User: How does this 94-residue minibinder sit on its target, the sulfur carrier protein ThiS from Vibrio?

Target: MIQIFVNGQSLETIPNTSIRDLLRHLKIDQLGTAVALNQSVVPKSQWGEIELKEQDNLVTFHAVAGG

Starting design: SAAQAEAVIKVLGAALEFLAKEGAFEGDPEELTEEFIELLRKRDAKGVGRFLKKHVKPEDKNAILSFLRAGREQFKNMVPELARVLEEAYAEFQ

Backbone model:
Amino acid sequence: MIQIFVNGQSLETIPNTSIRDLLRHLKIDQLGTAVALNQSVVPKSQWGEIELKEQDNLVTFHAVAGG
Amino acid sequence: SAAQAEAVIKVLGAALEFLAKEGAFEGDPEELTEEFIELLRKRDAKGVGRFLKKHVKPEDKNAILSFLRAGREQFKNMVPELARVLEEAYAEFQ
């Protein structure tokens, strides 16, 4: 188990968890969501390949798109 | 913390760029995003409001009001001074 932070909240997850896996487990809508890992924006194309590490800090924000 | 504030500013910038690429703004999405981020770094709430008045298309005003309100609500406990910036920008832009 590793400890990470998501939107200021501590949680434990298994090693080798990707950003995409984490968003799924947290039931965060991926469409229209922005993600920063350790103060760097991570584009959606990279969420599946970037694995979370001990003490990683994730900030997410879901923008509601207008019609 | 300063690290938390920077992360929030960056993610708000990325969300704004998404809206700009969907056509909510007049101008180049990358240039608009850089200006927005810099205004947030300065905590310039009235500057953010004027920036939005200048660049947001009228038909997309409600989407941007929702963006500001959502950001304020989500980050009010984590980075309260940025949440106040978004609240004041909302009032200025509204």
């Amino acid at each position: 188990m590793i400890q990470i932070f998501v939107n200021g909240q501590s949680l434990e997850t298994i090693p080798n968890t990707s950003i995409r896996d984490l968003l799924r487990h947290l039931k965060i809508d991926q469409l229209g969501t922005a993600v920063a890992l350790n103060q760097s924006v991570v584009p959606k194309s990279q969420w599946g390949e970037i694995e979370l590490k001990e003490q990683d800090n994730l900030v997410t924000f879901h923008a509601v798109a207008g019609g | 913390s300063a690290a938390q504030a920077e992360a929030v500013i960056k993610v708000l910038g990325a969300a704004l760029e998404f809206l700009a690429k969907e056509g909510a703004f007049e101008g180049d999405p990358e240039e608009l995003t850089e200006e927005f981020i810099e205004l947030l770094r300065k905590r310039d709430a009235k500057g953010v409001g004027r920036f939005l008045k200048k660049h947001v298309k009228p038909e997309d005003k409600n989407a941007i009001l929702s963006f500001l309100r959502a950001g304020r609500e989500q980050f009010k406990n984590m980075v309260p001074e940025l949440a106040r910036v978004l609240e004041e920008a909302y009032a200025e832009f509204q």

Model: All structures and binding effects here are computed predictions, not measurements. The binder lays helices 1 and 4 against the target's strands. On helix 1, V11 nestles among target A34, V35, V59, T60 and F61. Binder L12, A15, F67, A70, Q74 and F75 also surround target F61, while binder A7 and F75 meet target V59. Binder K10 and Q74 hydrogen-bond to the backbone of target Q39 and T60, respectively.

User: Does V11L+L65R render the binder less effective at binding the target?

Model: Yes, it is predicted to be less effective, so the start remains the working design. Binder L11 reaches the same target residues as valine, but binder A7 loses target V59. Position 65, on helix 4, makes no steady contact either way. The larger leucine may nudge helix 1, though arginine could also disturb the fold.

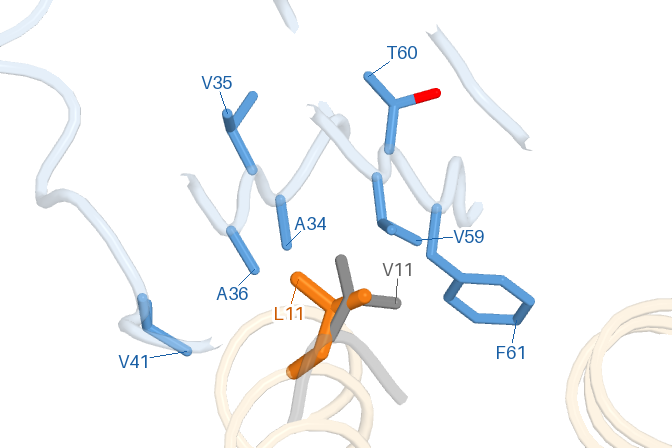
V11L beside target A34, V35, V59 and F61, with the old side chain gray, the new one orange and target residues blue. Only one of the repeated predictions is pictured each time, with dashes for its possible hydrogen bonds; the text goes by what most predictions agree on, which may be fewer bonds.

User: I'm tempted to drop A63K. Would that mean missing a better binder?

Model: No, it is expected to bind about the same, and is left out. On helix 4, alanine has no steady target contact and lysine only grazes target G66. Binder A7 loses target Q39 without evident net cost.

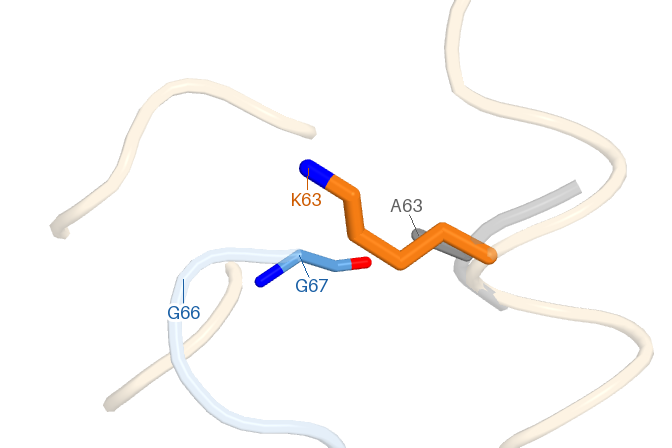
A63K near target G66 and G67.

User: Should A3K+F75E bind worse than the working design?

Model: Yes, far worse in the prediction. Binder position 3 still rests on target Q39, and binder Q4 gains a hydrogen bond to target N57, but E75 gives up the phenylalanine's contacts with target V59 and F61. Replacing a ring with a charge at this hydrophobic patch is the likelier cause.

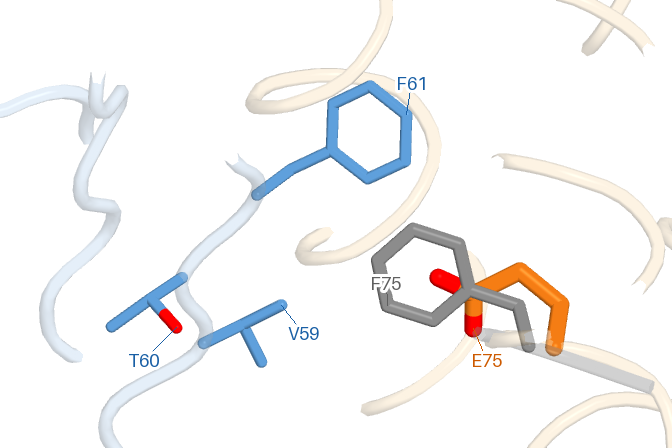
F75E beside target V59, T60 and F61.

User: Does K10F+V11M make this a weaker binder?

Model: Yes, it is predicted to be far weaker, with no reliable placement on the target. Phenylalanine lacks lysine's amino group for bonding to the backbone of target Q39, and methionine may be too long for valine's site on the strands. Either could be responsible.

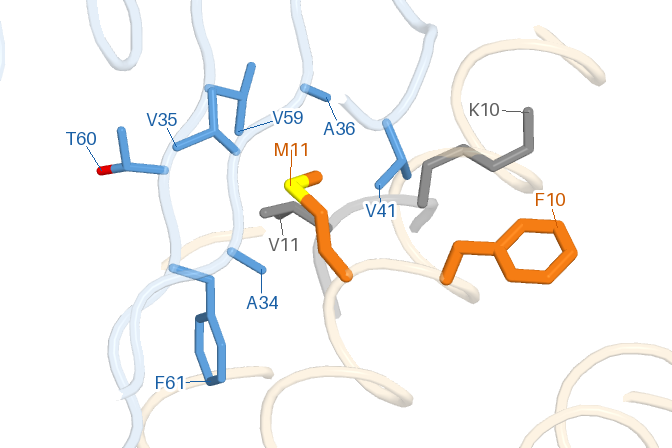
K10F+V11M with target A34, V35, V41 and F61.

User: Is V8R+E22I+F75H predicted to be the better binder here?

Model: No, it is predicted to be far worse, and its bound position is uncertain. Originally, binder V8 brushes target V59, E22 has no steady contact, and F75 covers target V59 and F61. Arginine and histidine plausibly bring too much polarity to that patch.

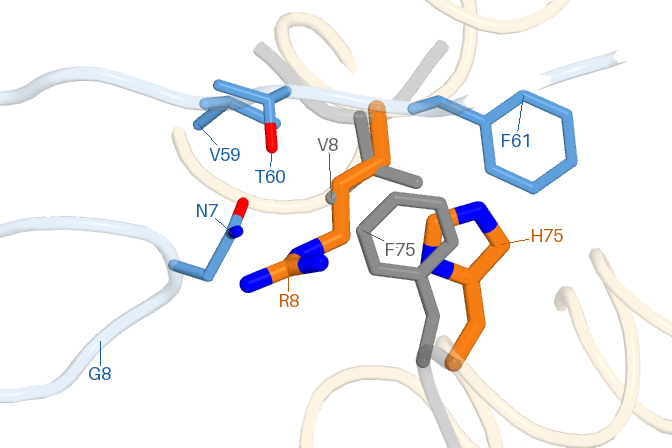
V8R and F75H with target N7, V59 and F61.

User: Does V11Y+A15G+L19F make the binder less effective?

Model: Yes, predicted binding falls sharply, and no dependable pose emerges. Tyrosine may overfill binder V11's site, while glycine removes the methyl group touching target F61 and may loosen helix 1. Binder L19 has no steady contact to lose. The effects cannot be separated.

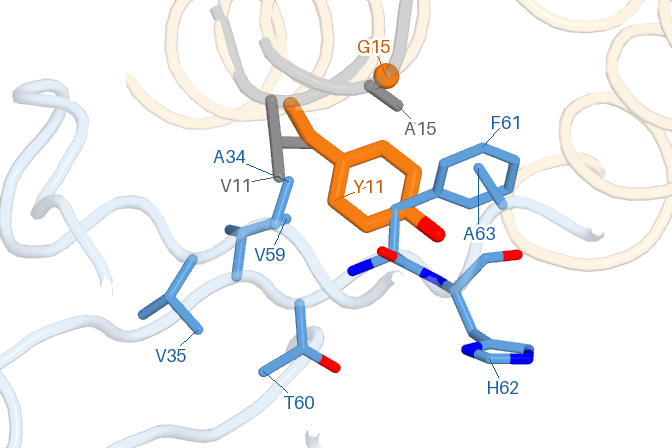
V11Y and A15G, laid onto the earlier design's pose, with target A34, V59 and F61.

User: Would dropping E6K mean missing a better binder?

Model: No, modelled binding is about the same, so it is set aside. On helix 1, lysine leans on target Q39, which glutamate only skims. This position seems to tolerate either charge.

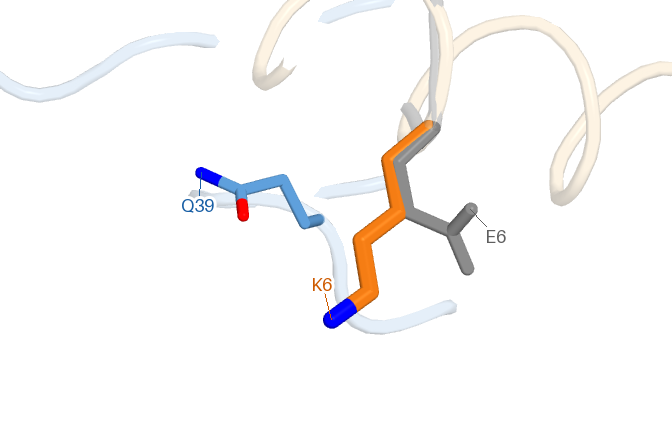
E6K beside target Q39.

User: In deciding what to keep, should we expect Q4T+P29A to bind worse?

Model: No, it should bind about as well as the working design, which stays unchanged. Binder T4 just reaches target N57, where glutamine has no steady contact, and binder M78 picks up target G8. Position 29, on helix 2, stays out of steady contact.

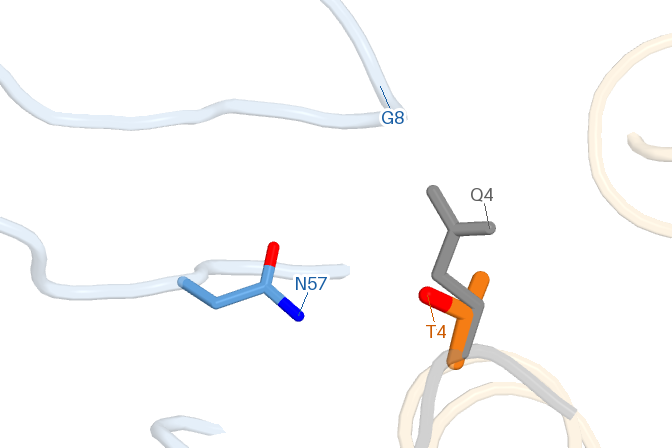
Q4T near target G8 and N57.

User: Does V11E+E22Y weaken binding?

Model: Yes, greatly, according to the prediction, and the mutant finds no convincing pose. Binder E22 has no steady contact to begin with, so suspicion falls on V11E, which would bury a charge against target A34, V59 and F61.

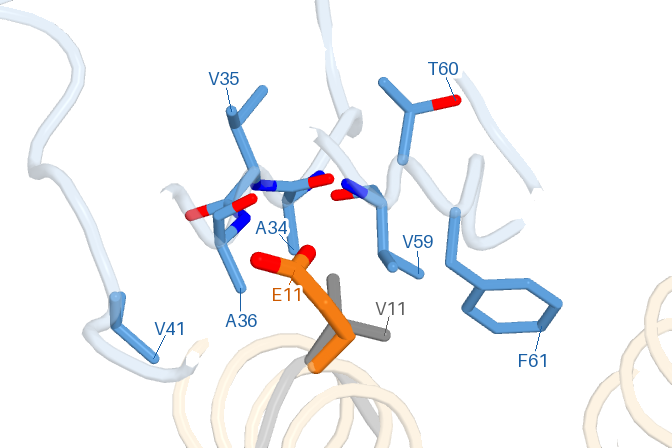
V11E, laid onto the earlier design's pose, with target A34, V59 and F61.

User: Is V11I+F67Q predicted to bind better?

Model: No, predicted worse. Binder I11 gains target A36 but loses target V59 and T60. Binder Q67 leaves target F61 for target A63 and V64, hydrogen-bonding to the latter's backbone. The binder also loses K10's hydrogen bond, A7's contact with target V59 and A70's with target F61, suggesting a shifted interface.

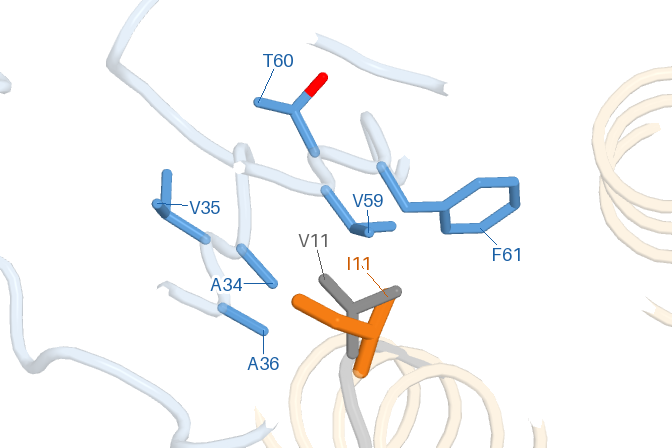
V11I among target A34, A36, V59 and F61.

User: Does Q4N render the binder less effective?

Model: No, it is predicted to be more effective, and becomes the working design. Near the start of helix 1, asparagine hydrogen-bonds to target N57, where glutamine has no steady partner. The shorter side chain probably positions its amide better. Binder M78 also gains target G8, while binder Q74 comes away from target F61.

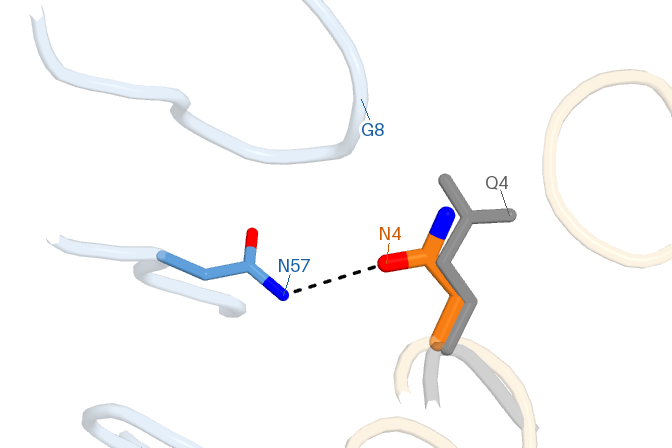
Q4N near target G8 and N57.

User: If I drop E6S+V8N+F18L, do I miss a better binder?

Model: No, drop it; predicted binding declines. Binder S6 has less contact with target Q39, N8 still skims target V59, and L18 touches target T33 as well as G32. Binder Q74 regains target F61, but binder F75 loses target V59 and F61. That loss may explain the decline, though no single substitution can be blamed.

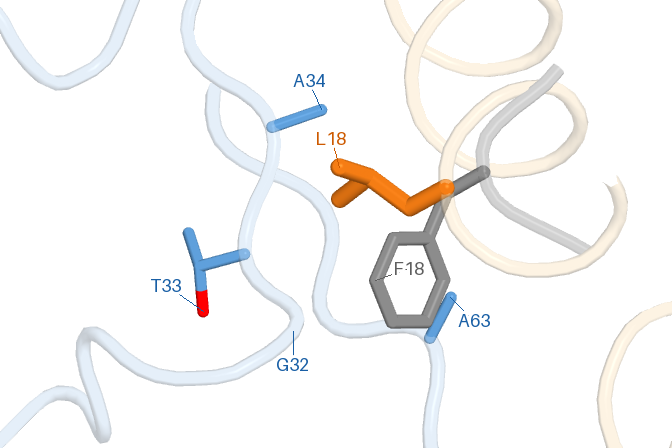
F18L beside target G32, T33 and A34.

User: Should M78L bind worse than the working design?

Model: No, it is computed to bind about the same, so methionine stays. From this binder loop, leucine keeps target N7 and lets go of target G8, a contact that appears dispensable.

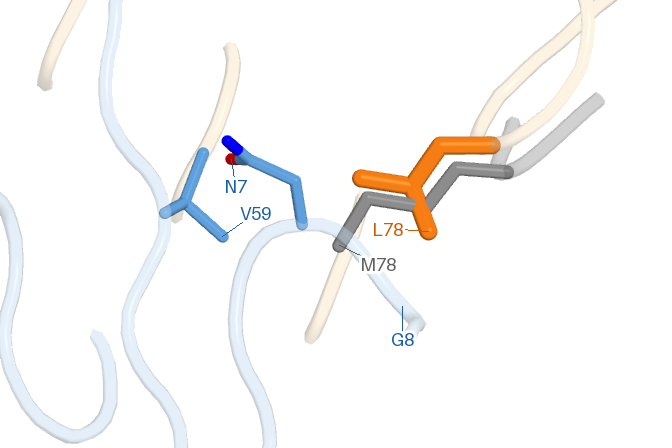
M78L near target N7, G8 and V59.

User: Does V8A+A63K+M78F make this a weaker binder?

Model: No, a stronger one by prediction, and all three substitutions enter the working design. Binder F78 keeps target N7 and G8 and adds target V59. Binder A8 still only brushes target V59, and K63 has no steady contact. Binder Q74 regains target F61 and moves its hydrogen bond from the backbone of target T60 to that of H62, while binder F75 loses target V59. The new ring's reach may help, but its effect is not isolated.

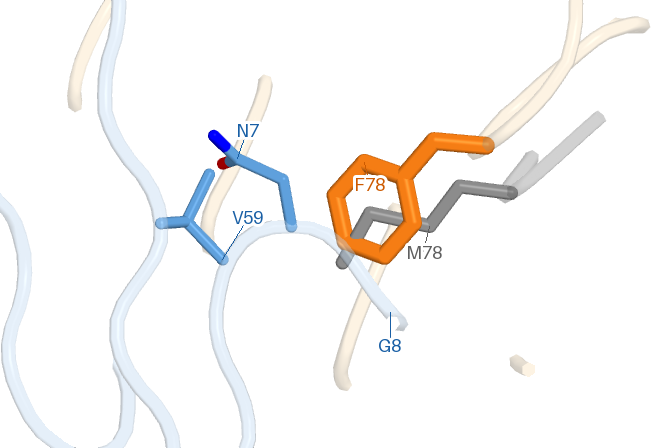
M78F near target N7, G8 and V59.

User: Is A15I+F78L predicted to be the better binder here?

Model: Yes, predicted better, and it becomes the working design. Binder I15 spans target A34 and F61, where alanine reaches only the latter. Binder L78 keeps target N7 and V59 but loses G8. Binder F75 regains target V59 as V11 leaves it, and binder E6 settles against target Q39. Isoleucine plausibly fills spare hydrophobic space, though leucine may contribute too.

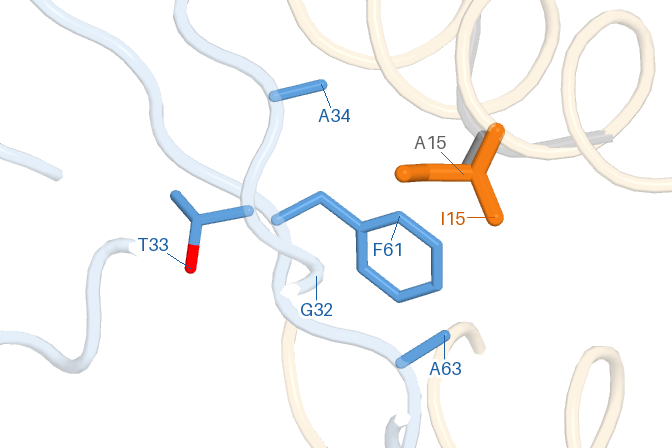
A15I beside target G32, A34 and F61.

User: Does I15M make binding less effective?

Model: No, it is modelled as about equally effective, and isoleucine stays. Methionine keeps target F61 and trades target A34 for target G32, T33 and A63. The site seems to accept different hydrophobic shapes.

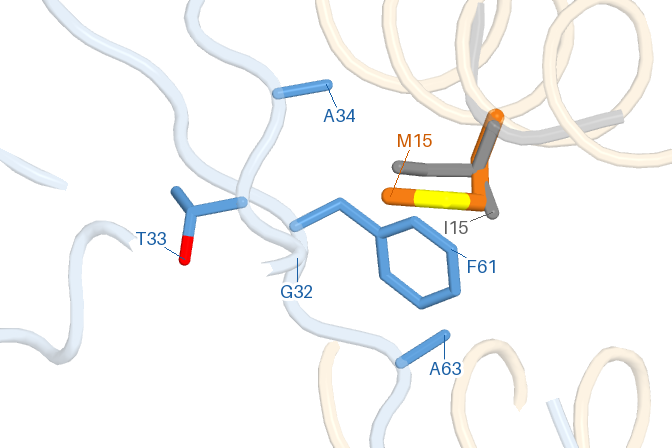
I15M with target G32, T33, A34, F61 and A63.

User: I'm tempted to drop A7L+F75I. Would I lose a better binder?

Model: No, drop it; expected binding declines steeply, with no trustworthy pose. Binder A7 fits against target Q39 and V59, where leucine may lack room, and isoleucine may not reproduce binder F75's coverage of target V59 and F61. Either could explain it.

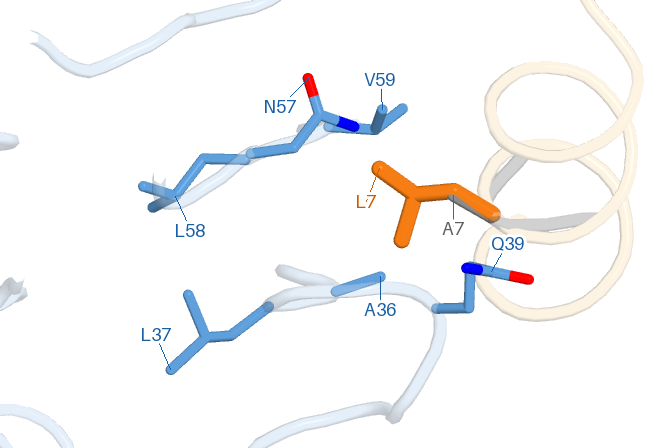
A7L, laid onto the earlier design's pose, with target Q39, N57 and V59.

User: Should F67L+A70V bind worse than the working design?

Model: Yes, it is predicted to bind worse. Both helix 4 positions still touch target F61, binder V70 adds target V64, and binder I15 adds target A63. These contacts do not explain the decline.

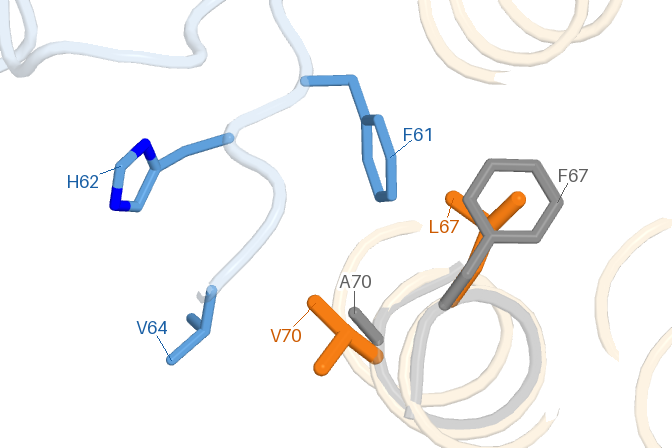
F67L+A70V beside target F61, H62 and V64.

User: Does I15N make this a weaker binder?

Model: Yes, weaker in the prediction. Asparagine keeps target F61 and hydrogen-bonds to the backbone of target G32, but loses target A34. Binder Q74's bond returns from target H62 to T60, while binder V11 gains target V59 and binder F67 gains target A63. Since methionine loses target A34 without penalty, polarity is the likelier problem: the new bond may not repay burying an amide.

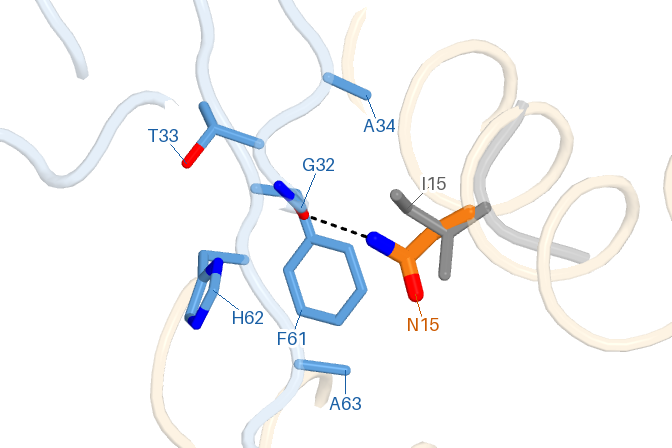
I15N beside target G32, A34 and F61.

User: Which design comes out best overall?

Model: The one carrying Q4N+V8A+A15I+A63K+M78L. It is predicted to bind far better than the start, with a confidently modelled interface.

Final design: SAANAEAAIKVLGAILEFLAKEGAFEGDPEELTEEFIELLRKRDAKGVGRFLKKHVKPEDKNKILSFLRAGREQFKNLVPELARVLEEAYAEFQ

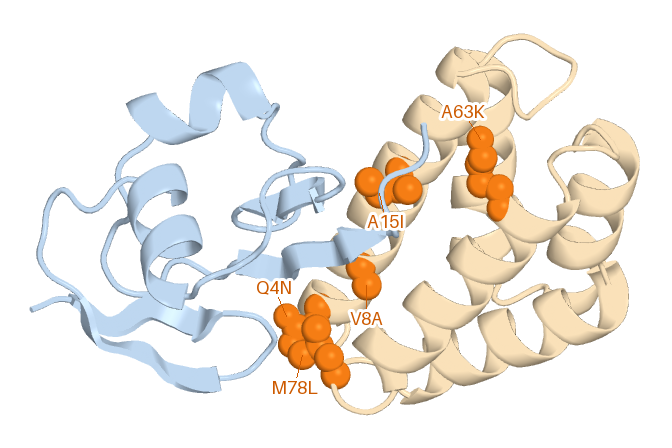
The final complex, with the target pale blue, the binder pale orange and side chains that differ from the start as orange spheres.

User: What does this target want from a binder?

Model: The predictions favor closely fitted hydrophobic cover over target A34, V59 and F61. On the binder, that means valine at 11, isoleucine or methionine at 15 and phenylalanine at 75, supported by A7, L12, F67 and A70, with a sizeable nonpolar residue at 78. Around that patch, they favor hydrogen bonds from binder N4 to target N57, and from binder K10 and Q74 to the target backbone. Binder positions 6 and 63 tolerate lysine.

They disfavor asparagine at 15. They also argue against larger or charged residues at 11, replacing F75 or F67, and enlarging A7 or A70, although those warnings come only from mutants with several substitutions. Extra contacts alone do not ensure better predicted binding.